The chemical problem on this DUF3887 domain-containing protein from Aestuariibaculum is to satisfy an exposed β-strand edge, with its free backbone amides and carbonyls, while also covering the nonpolar patches and charged side chains around it. The binder is a 63-residue minibinder. All structures and effects here are computed, so each outcome reflects a prediction and no assay.

Target sequence: MKTVIQFICILLISATTSCQSKTDKKKTSEVNRIELAENLSRKLLEAQKSGSYYKLSESEATPTMINGLNEDLQKNAYSQIKSMFGDFEDLKFEALKIYPKNGTSYDIFRFKGTFEKSNEVEIRAVLDKEGKLSGFFVKPWNDKL

Starting binder: MKLFLLFYKIKEKKYYLFMVKDGKLYEYDIKTKEAKEVTINEKDYILFMFGDDAELFKEDLEQ

The two are predicted to dock like this:
Amino acid sequence: MKTVIQFICILLISATTSCQSKTDKKKTSEVNRIELAENLSRKLLEAQKSGSYYKLSESEATPTMINGLNEDLQKNAYSQIKSMFGDFEDLKFEALKIYPKNGTSYDIFRFKGTFEKSNEVEIRAVLDKEGKLSGFFVKPWNDKL
Amino acid sequence: MKLFLLFYKIKEKKYYLFMVKDGKLYEYDIKTKEAKEVTINEKDYILFMFGDDAELFKEDLEQ
């Protein structure tokens, strides 16, 4: 059963180390979590910029986010984003805030977004303790948050 | 499953927290955790944020 998953990891370019280092690396690597959140945020916005629907997988997001961030919501949200800020161009990691909650925690990644009309945009991605997307935000940057 | 949405009401310049459950829209009170089914005119609002836990919006609502 795990053999098929191992093949997928191998096909994803020599990720055998990731497959070998199961619990500790998934749990604690801040650099890995930043890259995970950044890559997913970029994929979402690049797809939406292209007019495409990015269907979140069960490995990428919670069931609520998978069902909620549906094709219509992605299209309508990006239409508003584009109206306010122009097309997405880039993002850069700015801050991580860990938000504790009873029996769990959220990693709140704040990226500074560069859009066609503004470079003062917050792209906020929230990962739960399992590394699954639990929230996604695009709004004007606010230093007080 | 509940999806929480943070909307900005343009004319009031105020954030509102909504929840979608079973295809229905609710205004959600984060302090009391009560939900009241509502209908809104979406052109009056800007959707900024969505997530699966209302507490993720707590600080944004306090602006």

Binder strand 5 runs along the target's edge, with F48, F50 and the following loop residue D52 pairing with the backbone of target V138, F136 and S134. On one side, binder strand 1 meets the target's helices. On the other, binder helix 1 lies across the sheet and offers carboxylates to target K97, R124 and K139.

F57Y adds a hydroxyl to a helix 1 ring that rests on target F137. Toward the target, the variant is predicted to be neither stronger nor weaker than the starting design. The tyrosine keeps the F137 contact, so the hydroxyl seems tolerated. Binder strand 1 also picks up contacts with the target's hydrophobic N-terminal segment, to no evident benefit.

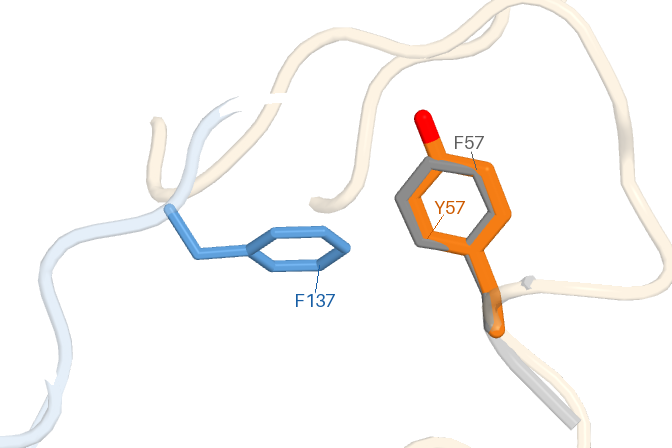
F57Y beside target F137, with the old side chain in gray, the new one in orange and target residues in blue. The close-ups each come from a single predicted structure, whose polar contacts are dashed; the description keeps to bonds found in a majority of the models.

K58L replaces a helix 1 lysine that only grazes target Y99. It may leave the binder equally potent, according to the prediction. Leucine stays just as peripheral, and a new hydrogen bond from binder E55 to Y99 brings no apparent gain.

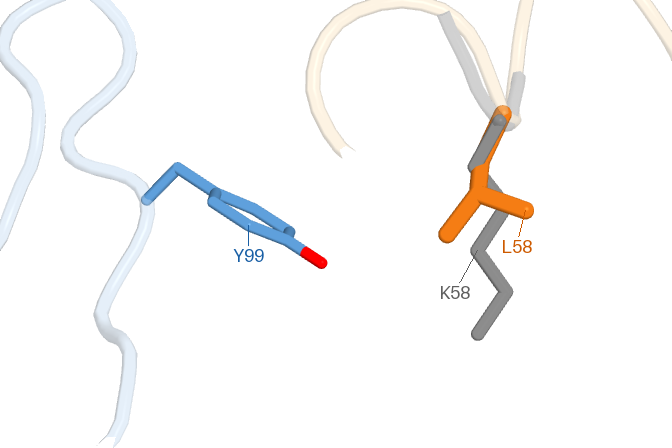
K58L with target Y99.

Y15L removes a strand 2 ring in marginal contact with target K139. Modelled binding holds steady. The leucine has no consistent partner on the target, which suggests the ring was contributing little. The starting design remains the best so far.

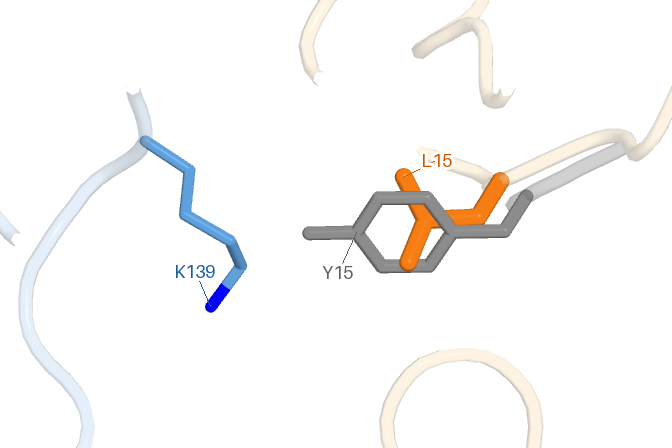
Y15L with target K139.

L3F enlarges a strand 1 side chain that lies against target T64 and G68. The model estimates that this boosts binding, and the edit is carried forward. Phenylalanine keeps those contacts and reaches target M65 and L73. A glycine leaves a shallow hollow on a helix surface, and a flat ring probably covers it better than leucine does. The E55 bond to Y99 appears again, but having also appeared in neutral variants, it is a less likely explanation.

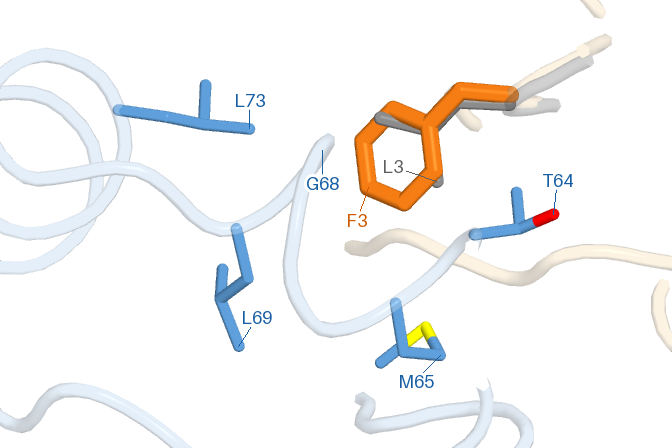
L3F among target T64, M65, G68, L69 and L73.

F50W enlarges the strand 5 ring that nestles against target L69, L73 and A77. In the model, this variant looks like a worse binder than the best design so far. Tryptophan preserves the backbone pairing with F136 but trades A77 for M65. The bulkier indole may sit less comfortably between the target's strand and helices.

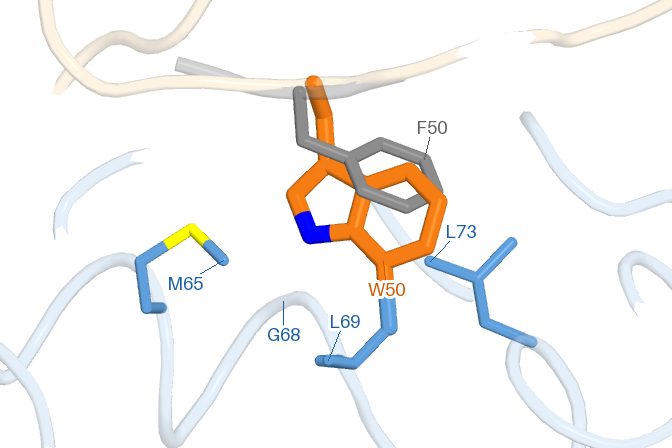
F50W among target M65, G68, L69 and L73.

F50Y gives that same phenylalanine a hydroxyl. Predicted binding is, tentatively, unchanged, and F50 stays. Tyrosine retains L69, L73 and the backbone pairing, and leans on target F136. It too leaves A77, so the tryptophan's trouble more likely comes from its size or shape than from losing that contact.

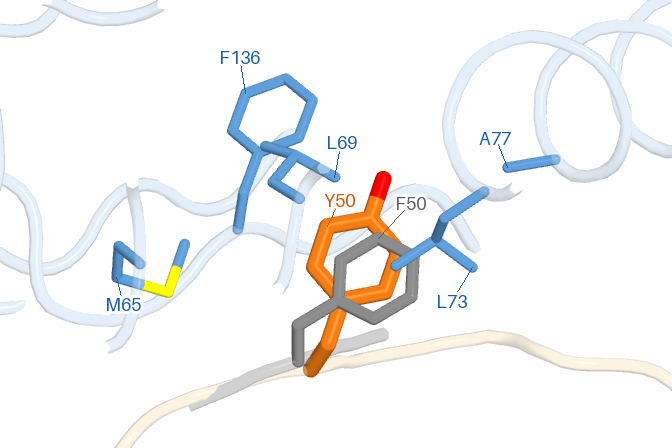
F50Y among target M65, L69, L73, A77 and F136.

F3R puts a charge in place of the ring covering target T64, M65, G68 and L73. Built from the best design so far, this variant is the weaker binder by prediction. Arginine retains only G68. Its flexible chain and hydrated guanidinium are presumably a poor cover for this uncharged patch, consistent with the order of phenylalanine over leucine.

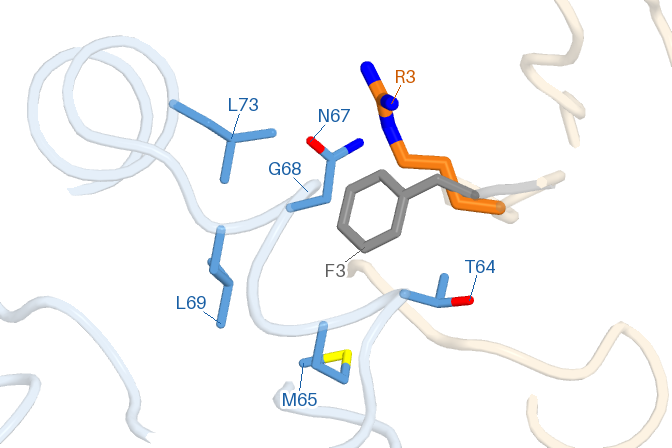
F3R with target T64, M65, N67, G68, L69 and L73.

F48Q swaps an amide for the strand 5 ring that contacts target M84, K139 and P140, at a position whose backbone pairs with V138. The prediction is a far less potent binder. The variant cannot be placed reliably, so its contacts are unknown. Glutamine could make the same backbone bonds, which suggests that the ring's nonpolar packing is needed to hold this end of the strand down.

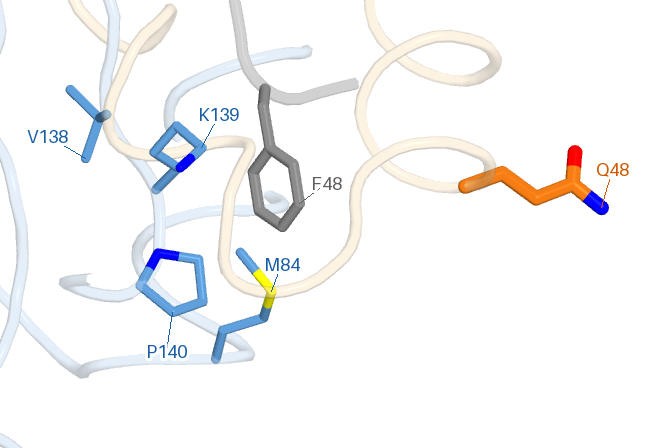
F48Q with target M84, V138, K139 and P140.

G51K introduces a long cation at a strand 5 glycine that lies lightly against target M65, S134 and G135. Binding drops steeply, per the model, and no trustworthy binding geometry emerges. This glycine sits between the backbone-paired F50 and D52, where a side chain may have no room. Sparse contacts need not mean free space.

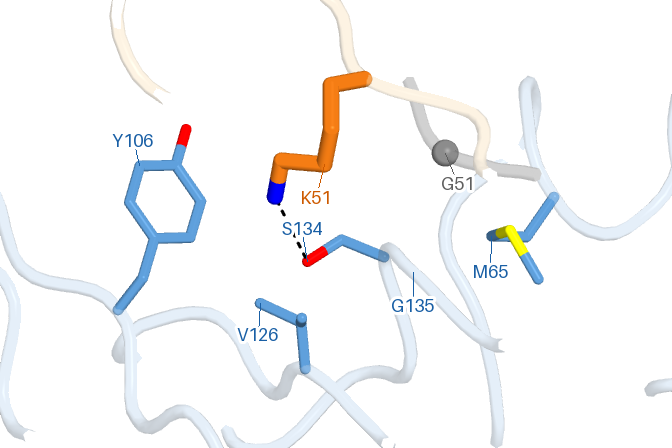
G51K with target M65, Y106, V126, S134 and G135.

L56A trims the helix 1 leucine that rests on target Y106 and V126. The model estimates diminished binding. Alanine loses that packing and makes only a backbone hydrogen bond to target R124. Binder D53 also loses its bond to Y106, and binder D60 comes close to the like-charged target E122. The simplest reading is that a methyl group leaves this nonpolar part of the sheet underfilled.

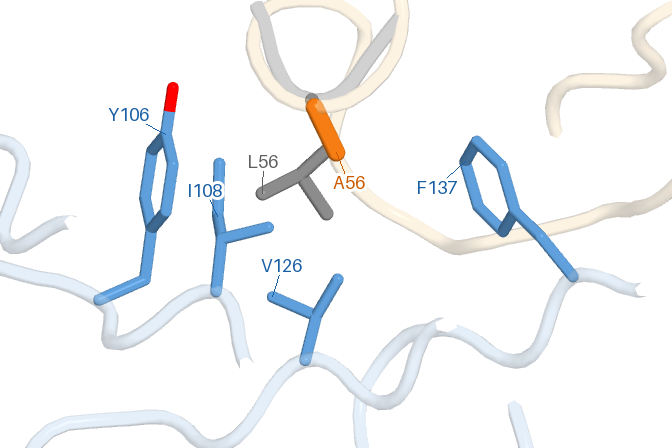
L56A with target Y106, I108, V126 and F137.

G51R places arginine at the glycine next to target M65, S134 and G135. It looks like a much worse binder in the prediction, again without a dependable pose. Crowding would explain both this and the lysine result, although both residues are long and positive, so size cannot be separated from charge or from the loss of glycine's backbone freedom.

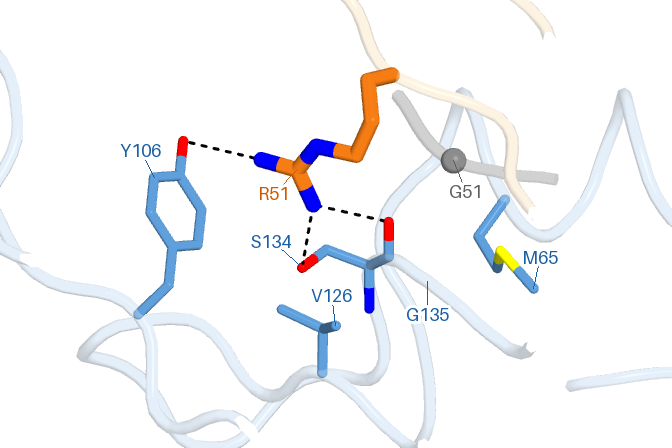
G51R with target M65, Y106, V126, S134 and G135.

I46A shortens a strand 5 side chain that contacts target M84. Computed binding is, tentatively, improved, and the edit joins L3F in the best design so far. Alanine merely brushes target Q80, and binder E55 loses its packing against Y99, so the contacts do not explain the gain. Less bulk may let the strand settle more easily beside the target helix.

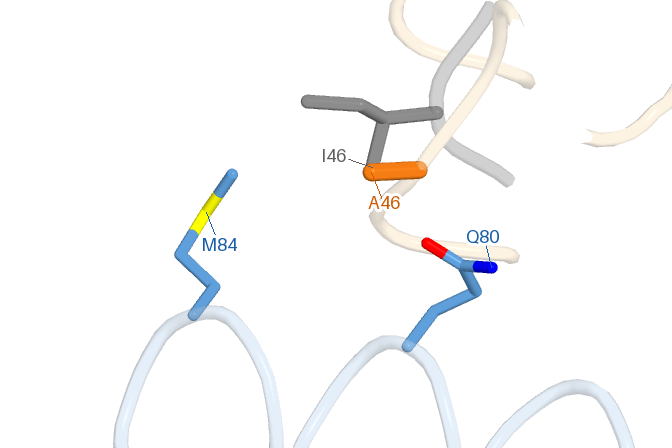
I46A with target Q80 and M84.

M49G deletes the strand 5 side chain that lies across target F137 and K139. This variant is predicted to be by far the stronger binder, and the edit is kept. Glycine itself makes only glancing contact with target F136 and F137, but binder L6, on strand 1, now reaches F137, while binder F50 comes away from A77. Glycine usually costs a β-strand stability, yet a neighbouring aromatic ring can offset that by lying over it. Plausibly the methionine was in the way, and its removal lets F137 fit more closely into the binder.

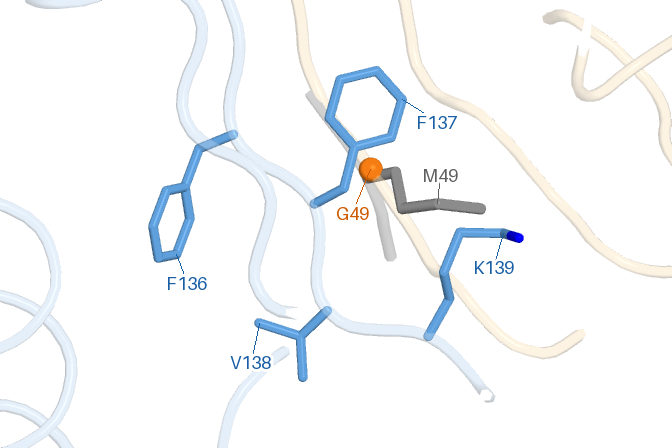
M49G with target F136, F137, V138 and K139.

L56W enlarges the helix 1 leucine, which now contacts target Y106, V126 and S134. The prediction leaves the binder about equally potent, so leucine stays. Tryptophan extends to target Y99 and F137 and hydrogen-bonds to S134, but binder D53 loses both its bond and its packing with Y106. Gains and losses may cancel. Taken with the alanine result, the position seems to need nonpolar bulk, and leucine supplies enough.

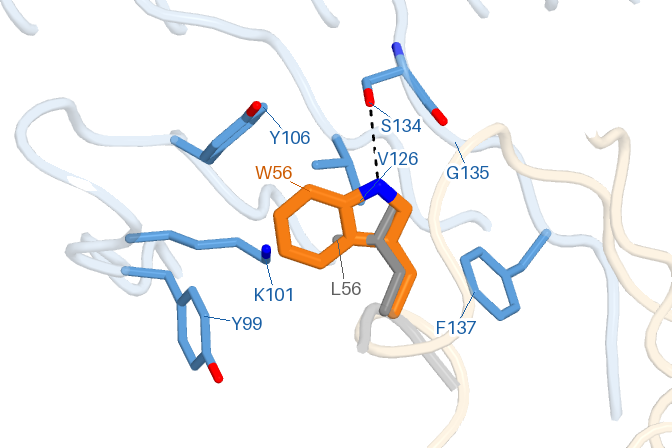
L56W among target Y99, K101, Y106, V126, S134, G135 and F137.

A46V restores some bulk to the strand 5 alanine, which in the current design touches target M84. Modelled binding holds steady, and alanine is retained. Valine makes the same M84 contact. It is branched like isoleucine, so branching alone is unlikely to account for the earlier gain, though the intervening M49G edit limits the comparison.

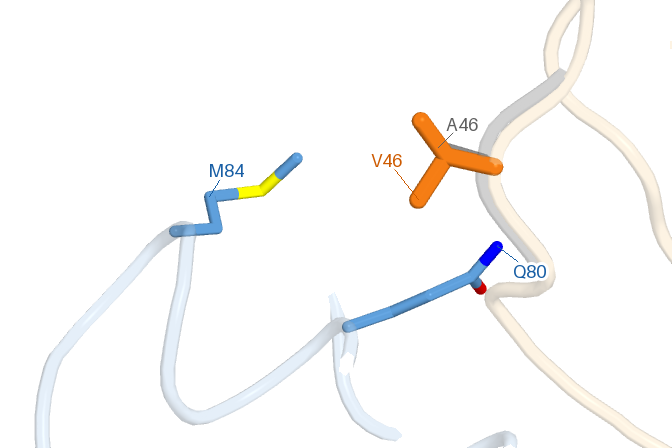
A46V with target Q80 and M84.

L5Y puts a ring on strand 1 where leucine just skims target L73. The model estimates no change in binding. Tyrosine gets no better purchase on L73, suggesting that this position lies at the rim of the interface.

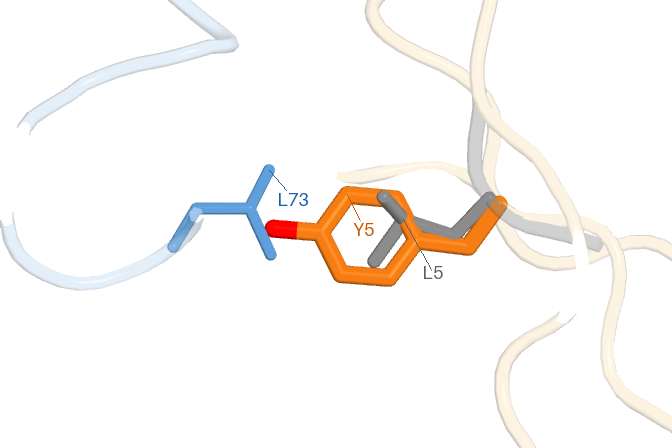
L5Y with target L73.

M1H replaces the binder's N-terminal methionine, which rests against target P63 and T64. The predicted result looks neither better nor worse than the best design so far. Histidine gives up that packing and makes a backbone hydrogen bond to T64, probably an even exchange at a mobile chain end.

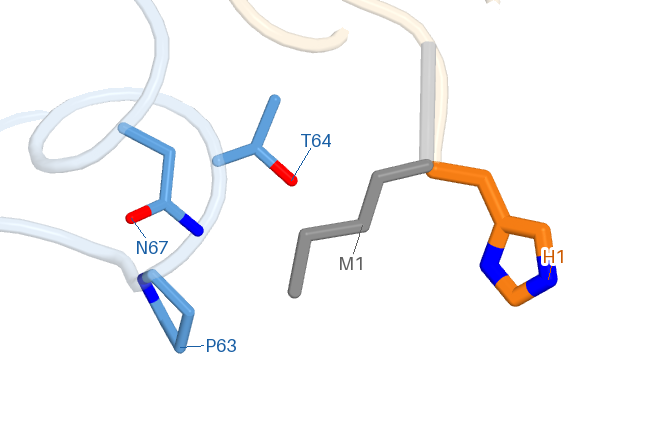
M1H with target P63, T64 and N67.

The best design overall carries L3F, I46A and M49G. It has a confidently modelled interface and is predicted to bind far better than the starting design.

Final binder: MKFFLLFYKIKEKKYYLFMVKDGKLYEYDIKTKEAKEVTINEKDYALFGFGDDAELFKEDLEQ

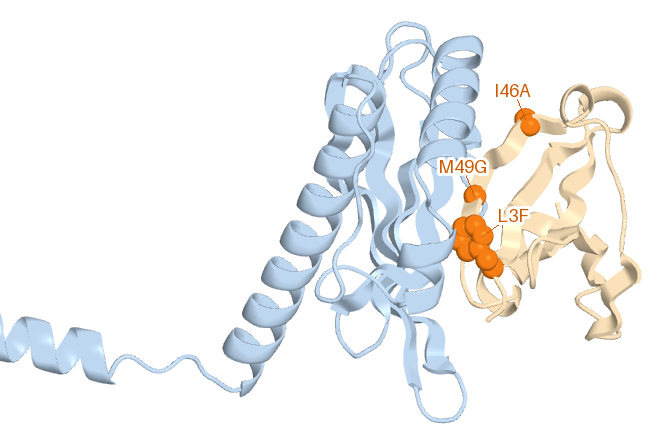
The final complex, with the target in pale blue, the binder in pale orange and the side chains that differ from the start as orange spheres.

The predictions favor a binder that pairs its backbone with target S134, F136 and V138 and alternates rings with glycines along that strand. Binder position 48 does best with phenylalanine against target M84 and P140, and position 50 with phenylalanine or tyrosine against L69 and L73. Glycine is preferred at 49, the largest predicted gain, and at 51, while a small residue suffices at 46. On the flanks, the model favors phenylalanine at binder position 3, over target G68, and a substantial hydrophobe at 56, over Y106 and V126. Binder D53, E59 and D60 form salt bridges with target K101, K97, R124 and K139, though their importance is untested, and binder positions 1, 5, 15, 57 and 58 tolerate the substitutions tried. The things to avoid, by these predictions, are long cations at 51, glutamine at 48, methionine at 49, tryptophan at 50, arginine at 3 and a side chain as small as alanine at 56.